# An antibody Fv against a bacterial monooxygenase, one side chain at a time

The target is an antibiotic biosynthesis monooxygenase from Gammaproteobacteria: MITRIRQGRTRPGQAGEYEPLLLEHVFPEIAARALSGWLGYELLRRERSHEVEFVTIMHFDDQAALHTFDHLDGSAEGVPPEARTLLAHFDSLSSHYRTVAVRAGGHTT

The starting binder is an antibody Fv: VH: QVQLVQSGAEVKKPGASVKVSCKAFGYNFTKGSMHWVRQAPGQGLEWVGWILVSSGFTNYAQKFQGRVTMTRDTSISTAYMELSRLRSDDTAVYYCARFGMVFPDDQIWGQGTMVTVSS VL: DIQMTQSPSSVSASVGDRVTIACRASESIGSYLNWYQQRPGKAPQLLIYAADNLKSGVPSRFSGSGSGTDFTLTINSLQPEDFATYYCQQSWIPPLTFGGGTKLEIK

A model of the two together, with the target as the first chain:
């Protein structure tokens, strides 16, 4: 499994536009393509003094699935211009990791 | 099947306003953004701005800021671009285009609307 | 604003020729560059996105290359339908500026 991670930060007044852009447009568009080996996403948010930090995480079966996504997305940078205008900072390149282990907690809640 | 159909040609006097419509067919209009691009006769392409269809969030080229307003009516799958205080150098074909936000392969263009500004 | 400069402004070529069109950005745009083909009286059509990815249905004789500030569109073995005007566009940051265009004419 491959994990693809990108960080971005908005000014506080822009987070209210940025979060729905990802949840209502970006990730639904990706999901609608039904790409083989795309396993889904996680979106993380953290408030900071002058910025709101977002981390986008996507999971892929393997390197081939990741390469297929990056080719269809048309950029190794993967940040649409609509999203880019809302960010004060973002990673110019995504980070890619081989997922070594995933473990659920030891109880049902 | 998937297409954008724009309103007909317009002739306006300097100082007037024009509102061009762009009706979407064959896809979920509320997904993605609508871009507006113009082309003066014999000239190149000029980006005017976009609207994010679901929220109504807009971004305009600075040259048009204060004169352009982009809107949409999701109930009839139609985007609008209004340009005010028209000048003769606003004479152009105005295109709407759906740009795929994640997948540029989804891009489609309207047929264009000629706007002529003359005394 | 990011200025996009195309060269040449026009080129005259024959069917079967190889043609190269250059596009330069005034600052780095990564790989966020589109190429468009426009036939007279028609809307532009996306040809290549993200510098080197062909839009579905575009013939393989078209190719794109480059990153950062310098980009190239190459047409191998020109066909009669390829005589049109070509535009580059940066998709990095608004305003999403176009190059001035390159008119490809039959010799």
């Amino acid at each position: 499994m491959i994990t693809r991670i990108r960080q971005g930060r908005t000014r506080p007044g822009q987070a209210g536009e940025y979060e729905p852009l990802l949840l209502e447009h970006v990730f639904p568009e990706i999901a609608a393509r039904a790409l083989s080996g795309w396993l889904g996403y996680e979106l993380l948010r953290r408030e900071r003094s002058h910025e709101v930090e977002f981390v986008t995480i996507m999971h892929f079966d393997d390197q081939a699935a990741l390469h297929t996504f990056d080719h269809l997305d048309g950029s190794a940078e993967g940040v649409p211009p609509e999203a880019r205008t809302l960010l004060a900072h973002f990673d110019s390149l995504s980070s890619h990791y081989r997922t070594v282990a995933v473990r659920a907690g030891g109880h049902t809640t | 099947q998937v297409q954008l159909v724009q309103s007909g040609a317009e002739v306006k006097k300097p100082g007037a306003s024009v509102k061009v419509s762009c009706k979407a067919f064959g896809y979920n209009f509320t997904k993605g953004s609508m871009h507006w691009v113009r082309q003066a006769p014999g000239q190149g392409l000029e980006w005017v701005g976009w609207i994010l269809v679901s929220s109504g969030f807009t971004n305009y080229a600075q040259k048009f800021q204060g004169r352009v307003t982009m809107t949409r009516d999701t109930s009839i799958s139609t985007a609008y671009m209004e340009l005010s205080r028209l000048r003769s150098d606003d004479t152009a074909v105005y295109y709407c285009a759906r740009f795929g936000m994640v997948f540029p392969d989804d891009q489609i263009w309207g047929q264009g609307t000629m706007v002529t500004v003359s005394s | 604003d990011i200025q996009m400069t195309q060269s040449p402004s026009s080129v005259s070529a024959s069917v079967g020729d190889r043609v190269t069109i250059a596009c330069r950005a005034s600052e780095s745009i990564g790989s966020y560059l589109n190429w468009y083909q426009q036939r007279p009286g028609k809307a532009p059509q996306l040809l290549i996105y993200a510098a080197d990815n062909l839009k579905s249905g575009v013939p393989s004789r078209f190719s794109g290359s480059g990153s950062g500030t310098d980009f190239t569109l190459t047409i191998n073995s020109l066909q009669p339908e390829d005589f049109a005007t070509y535009y580059c566009q940066q998709s990095w940051i608004p305003p999403l500026t176009f190059g001035g265009g390159t008119k490809l004419e039959i010799k």

The site spans a helical stretch of the target from Glu17 to Arg33 and a second segment, part helix and part loop, from Phe69 to Thr85. It mixes acidic residues such as Glu24, Glu29 and Glu82 with nonpolar ones such as Val26, Ile30 and Phe69.

Binder residues carry H: or L: for the heavy or light chain, and target residues have no prefix. Numbering runs sequentially along each chain. Every structure and binding outcome here comes from computer modelling, with nothing measured in a lab.

## CDR-H2 and CDR-L1

The first round makes H:Ser55Arg, replacing a CDR-H2 serine that only grazes Glu17. True or false: the variant is predicted to bind less tightly than the starting design?

False; it is predicted to bind more tightly. The arginine lies against Pro20 and forms a salt bridge with Glu24, so its reach and positive charge probably help on this acidic surface, at least in this version of the binder. The variant becomes the current lead.

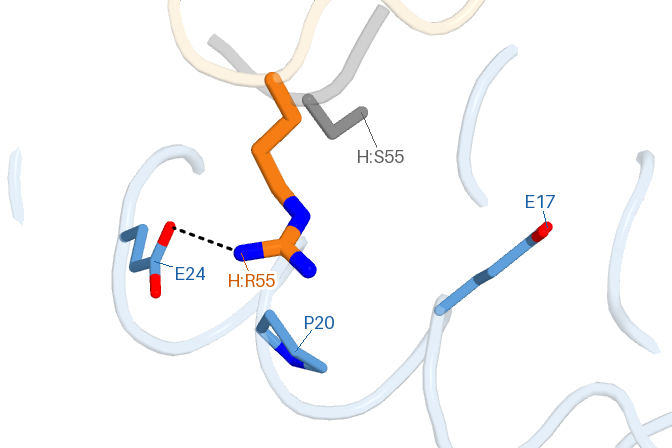
H:Ser55Arg beside Glu17, Pro20 and Glu24, with the old side chain in gray, the new one in orange and target residues in blue. Each close-up shows one of several predicted models, with close polar atoms joined by dashes; only those that persist from model to model count as bonds in the text.

Say we engineer in both H:Ser54Gln and L:Tyr32Lys. The serine hydrogen-bonds to His25. The tyrosine rests against Glu77 and Arg84, hydrogen-bonding to Arg84 and to the backbone of Glu77, Gly78 and Val79. Gain, loss, or no real change in binding?

A large predicted gain, and both substitutions join the current lead. H:Gln54 lies along Glu24 and His25, while L:Lys32 gives up the tyrosine's hydrogen bonds and puts a positive charge near Arg84. Elsewhere, L:Leu96 meets Pro81 and H:Leu52 leaves His25. The glutamine's contacts look more favorable than the lysine's, but this round alone cannot divide the credit.

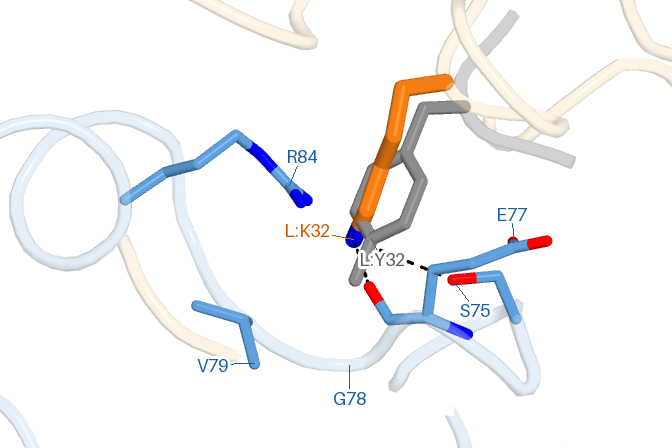
L:Tyr32Lys with target residues Glu77, Gly78, Val79 and Arg84.

H:Pro104 in CDR-H3 sits against Asp73, and L:Ser31 in CDR-L1 hydrogen-bonds to Glu77. Does binding survive H:Pro104Ala and L:Ser31Phe intact?

No, it is predicted to weaken, and the pair is dropped. The alanine only skims Leu72, and the phenylalanine trades the hydrogen bond for contact with Gly74 and Ser75. The cost could lie in losing proline's rigidity and packing, in losing a polar partner for Glu77, or in both.

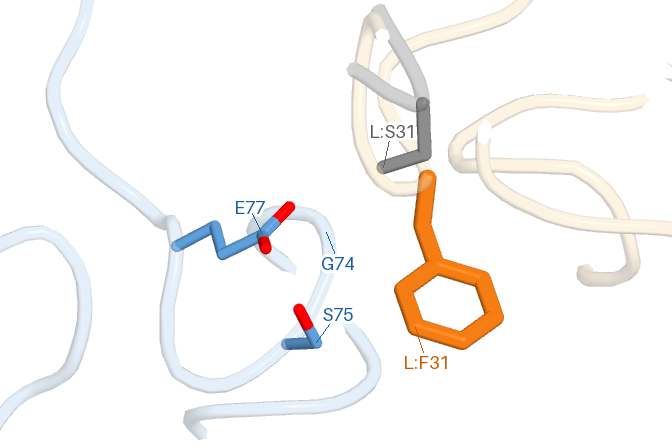
L:Ser31Phe near target residues Gly74, Ser75 and Glu77.

The next round tries H:Gln54Ser alone, restoring serine where glutamine contacts Glu24 and His25. Is this variant worth pursuing for binding?

No, it is predicted to bind worse. Serine recovers its hydrogen bond to His25, and H:Leu52 returns to that histidine, but these apparently do not make up for the longer side chain's packing. This isolates the glutamine as a contributor to the earlier gain, and it stays. The value of L:Lys32 remains unknown.

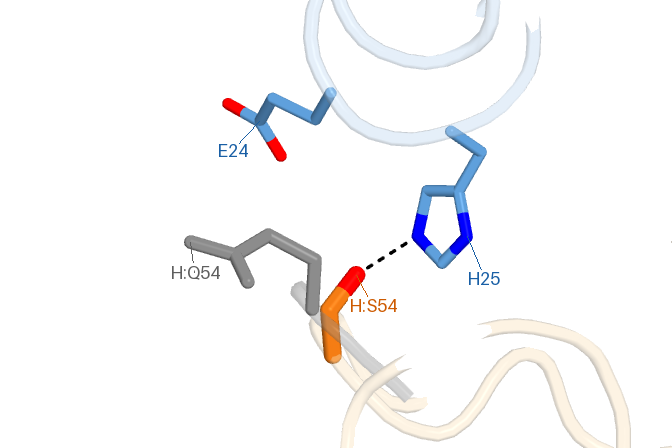
H:Gln54Ser beside target residues Glu24 and His25.

## Around the target's His25

In CDR-H3, H:Met101 nestles among Leu21, His25, Pro80 and Glu82, with its backbone hydrogen-bonded to Glu29. If the H:Met101Ile variant were made, would it lose its grip on the target?

No, its modelled grip tightens, and the substitution is carried forward. Isoleucine keeps the same partners, so the contacts do not explain the gain. One possibility is that a stiffer, branched side chain gives up less freedom on binding than methionine does.

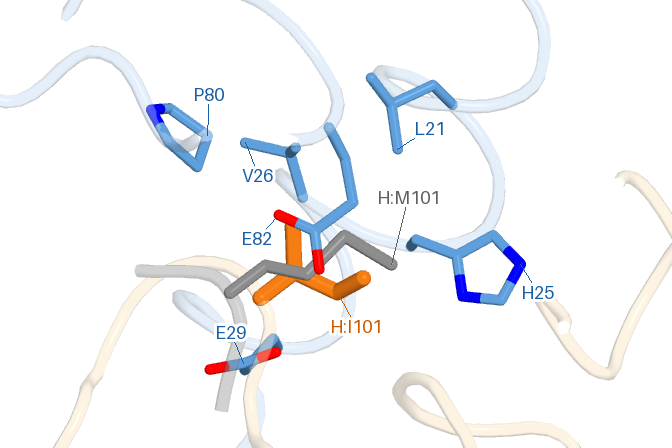
H:Met101Ile among target residues Leu21, His25, Glu29, Pro80 and Glu82.

H:Arg55Ser removes the arginine that leans on Pro20 and forms a salt bridge with Glu24. True or false: this variant is predicted to bind less tightly than the current lead?

False; predicted binding is roughly equal. This time the serine engages His25 through packing and hydrogen bonds, although H:Gly32 loses its bond to His25 and H:Ser33 its bond to Glu82. Arginine's earlier advantage seems to depend on its surroundings, which have since changed and may now let serine compensate. The current lead keeps H:Arg55.

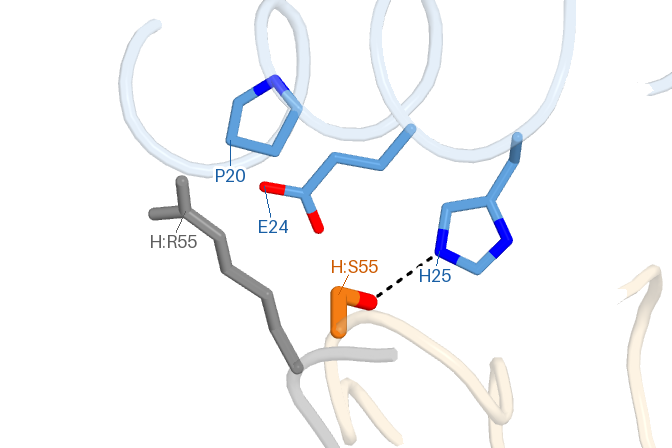
H:Arg55Ser with target residues Pro20, Glu24 and His25.

Say we introduce H:Val53Pro, at a CDR-H2 position where valine hardly reaches His25. Gain, loss, or no real change?

A predicted gain, and the proline enters the current lead. It makes as little contact as valine, but the backbone of H:Thr30 now hydrogen-bonds to His25 and H:Leu52 settles against the same residue, while H:Ile101 loses Leu21. Proline may act indirectly, holding the loop in a shape that places nearby residues better.

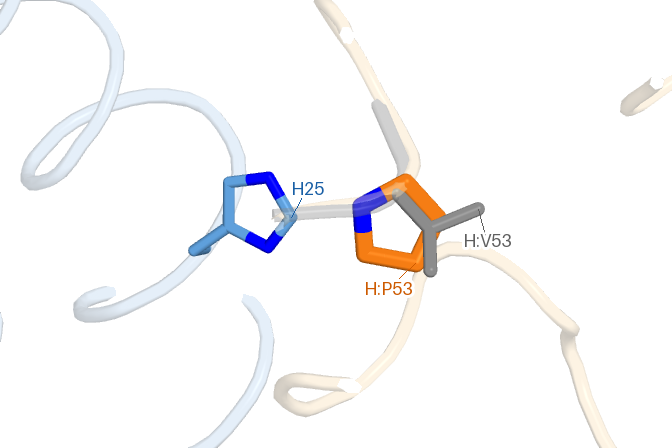
H:Val53Pro next to the target's His25.

## CDR-H3 and the surface around Ile30 and Arg33

This round pairs H:Phe103Asp with L:Gly30His. The phenylalanine contacts Glu29, Ile30, Arg33, Leu35, Phe69 and Leu72, while the glycine just brushes Glu77. Does binding come through intact?

No, it is predicted to weaken sharply, and neither substitution is kept. Aspartate retains the backbone hydrogen bond to Glu29 but none of the ring's packing, and the histidine rests against Glu77. Putting a negative charge into a largely nonpolar patch beside Glu29 is the likeliest cause, though the two substitutions are not tested separately.

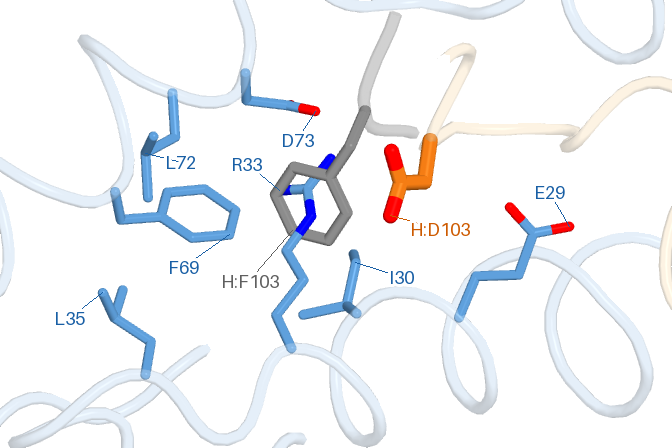
H:Phe103Asp among target residues Glu29, Ile30, Arg33, Leu35, Phe69 and Leu72.

Further along the loop, H:Asp105 forms a salt bridge with Arg33. Is H:Asp105Phe worth pursuing?

Not for binding, which is predicted to stay about the same. The ring lies against Arg33 and Leu72, and that packing may roughly repay the lost salt bridge. The current lead keeps its aspartate.

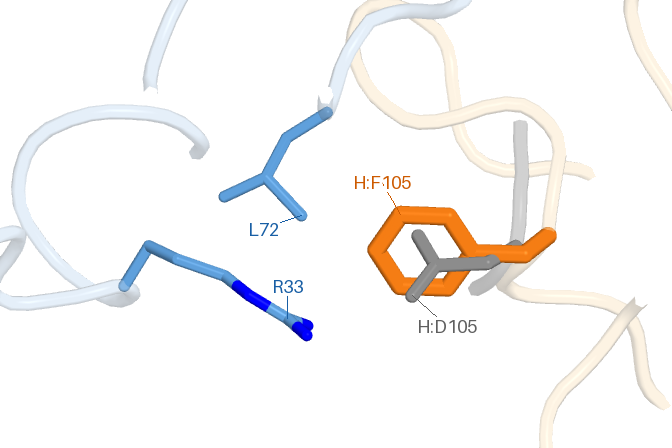
H:Asp105Phe beside target residues Arg33 and Leu72.

H:Val102 fits against Val26, Glu29, Ile30 and Phe69, with a backbone hydrogen bond to Glu29, while L:Ser31 now only grazes Glu77. Would a variant with H:Val102Tyr and L:Ser31Asn lose its grip?

Yes, its grip is expected to loosen, so it is set aside. The tyrosine keeps the backbone bond and reaches Asp73, but it stops packing against Glu29, and neighboring H:Phe103 loses Phe69. The asparagine hydrogen-bonds to the backbone of Gly74. Tyrosine's bulk may disturb the loop's fit, although the asparagine could share the blame.

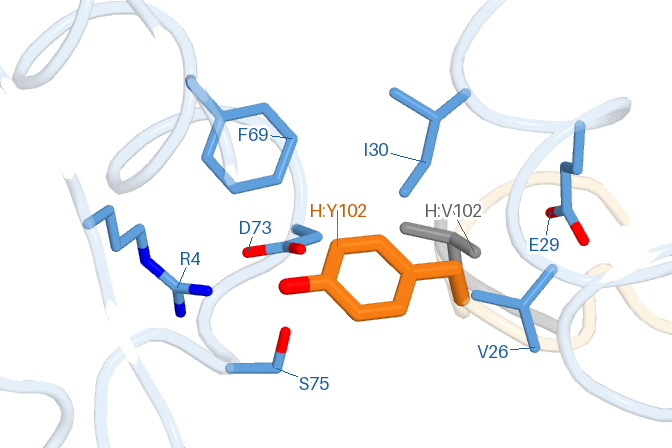
H:Val102Tyr with target residues Val26, Glu29, Ile30, Phe69 and Asp73.

H:Val102Ile adds a single carbon to the same valine, amid Val26, Glu29, Ile30 and Phe69. True or false: the variant is predicted to bind less tightly than the current lead?

False; the two are computed to bind about equally. Isoleucine keeps most of valine's contacts and exchanges Phe69 for Asp73, while H:Ile101 regains Leu21. The position seems to accept a slightly larger branched side chain without rewarding it, and valine stays.

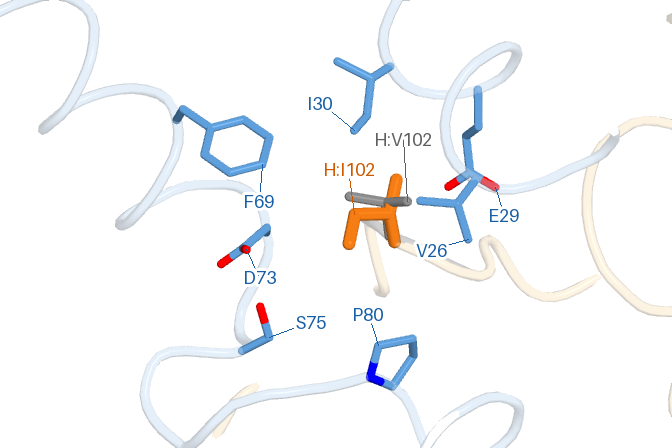
H:Val102Ile among target residues Val26, Glu29, Ile30, Phe69 and Asp73.

Say we make H:Asp105Gln, removing the charge that pairs with Arg33. Gain, loss, or no real change?

No real change is predicted, and the current lead stands. Glutamine hydrogen-bonds to the backbone of Leu72, and H:Asp106 takes over the salt bridge with Arg33. Since phenylalanine is tolerated too, a salt bridge from H:Asp105 itself appears dispensable.

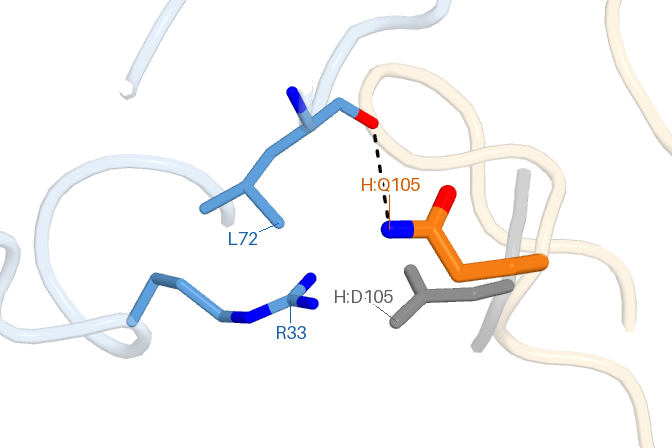
H:Asp105Gln near target residues Arg33 and Leu72.

## Along the target's Glu77, Pro81 and Glu82

L:Ser31 makes only glancing contact with Glu77, as does L:Ser91 in CDR-L3 with Pro81. Is a variant combining L:Ser31Arg and L:Ser91Asp worth pursuing?

Not for binding; the prediction is essentially unchanged, and neither is adopted. Both new side chains remain at the fringe, and the arginine forms no salt bridge with Glu77. Elsewhere, L:Asn53 gains a hydrogen bond to His71 and H:Pro104 leaves Asp73. Added charges apparently offer little when they fail to engage a partner.

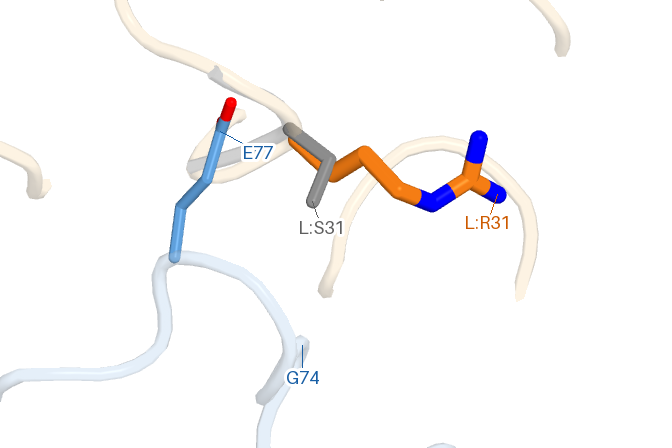
L:Ser31Arg beside target residues Gly74 and Glu77.

The next round combines H:Trp50Asn with H:Val102Leu. The tryptophan covers Pro81 and Glu82, and the valine touches Val26, Glu29, Ile30 and Phe69. Would this variant lose its grip on the target?

Yes, its modelled grip loosens, and the current lead is unchanged. Asparagine hydrogen-bonds to Glu82 but lacks the ring's packing, and both H:Ser33 and H:Ile101 lose their hold on that glutamate. Leucine keeps Ile30 and Phe69 and reaches Gly78, but no longer packs against Val26 or Glu29. Either substitution could be responsible, and new light-chain contacts, including a salt bridge from L:Lys32 to Asp73, evidently do not compensate.

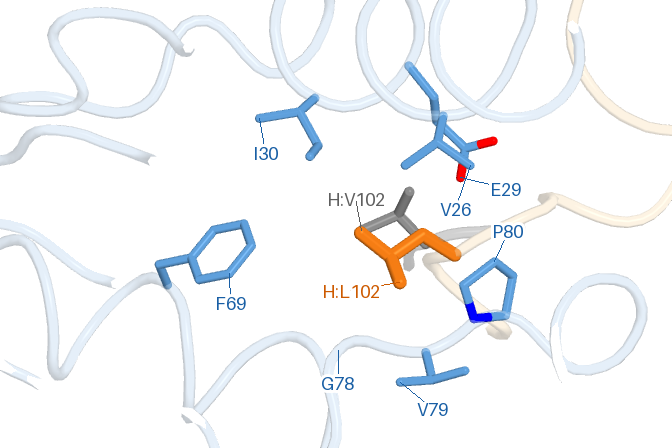
H:Val102Leu with target residues Val26, Glu29, Ile30, Phe69 and Gly78.

In CDR-H1, H:Ser33 hydrogen-bonds to Glu82. Does binding survive H:Ser33Glu intact?

No, predicted binding falls steeply, and the serine stays. The new glutamate presses against Glu82, replacing a hydrogen bond with a close approach of like charges. That repulsion is the probable cause, and its effects may spread, since H:Thr30 also loses His25 and L:Trp92 loses Glu77.

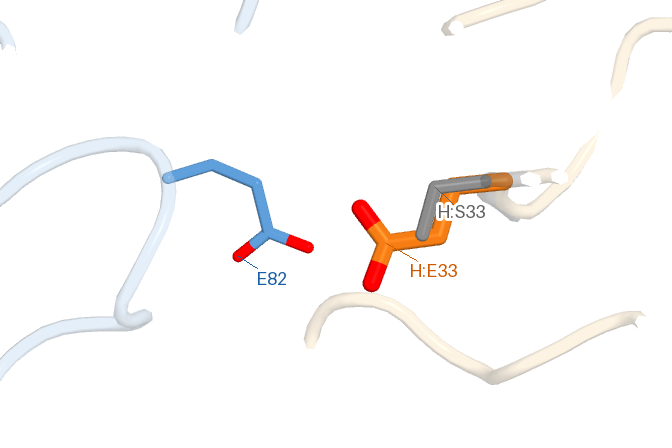
H:Ser33Glu next to the target's Glu82.

## The whole interface

The best design of the series carries H:Val53Pro, H:Ser54Gln, H:Ser55Arg, H:Met101Ile and L:Tyr32Lys. It is predicted to bind far better than the start, and its interface is modelled with confidence.

Its sequence is: VH: QVQLVQSGAEVKKPGASVKVSCKAFGYNFTKGSMHWVRQAPGQGLEWVGWILPQRGFTNYAQKFQGRVTMTRDTSISTAYMELSRLRSDDTAVYYCARFGIVFPDDQIWGQGTMVTVSS VL: DIQMTQSPSSVSASVGDRVTIACRASESIGSKLNWYQQRPGKAPQLLIYAADNLKSGVPSRFSGSGSGTDFTLTINSLQPEDFATYYCQQSWIPPLTFGGGTKLEIK

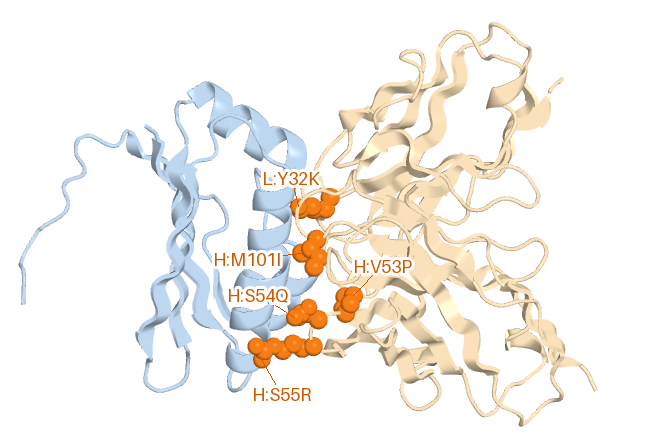
The final complex, with the target in pale blue, the binder in pale orange and side chains that differ from the start as orange spheres.

The predictions favor a nonpolar CDR-H3 tip whose backbone hydrogen-bonds to Glu29. That means isoleucine over methionine at H:101, a compact branched valine or isoleucine at H:102, and phenylalanine at H:103 to cover Ile30, Leu35, Phe69 and Leu72. Position H:105 is more forgiving, with aspartate, phenylalanine and glutamine faring alike.

Around Glu24 and His25, they favor proline at H:53, probably for loop shape, and the longer reach of glutamine at H:54. Arginine at H:55 complements Glu24, though serine matches it in a later background. At Pro81 and Glu82, the favored designs keep a small hydrogen-bond donor at H:33 and a broad aromatic ring at H:50. The light chain contributes mainly through CDR-L3, where L:Trp92 lies against Glu77 and Arg84, although no round tests that residue.

The clearest thing to avoid is a negative charge at H:33, facing Glu82. Paired substitutions give less certain warnings against aspartate at H:103, tyrosine or leucine at H:102, and giving up the rings of H:Trp50 or H:Pro104.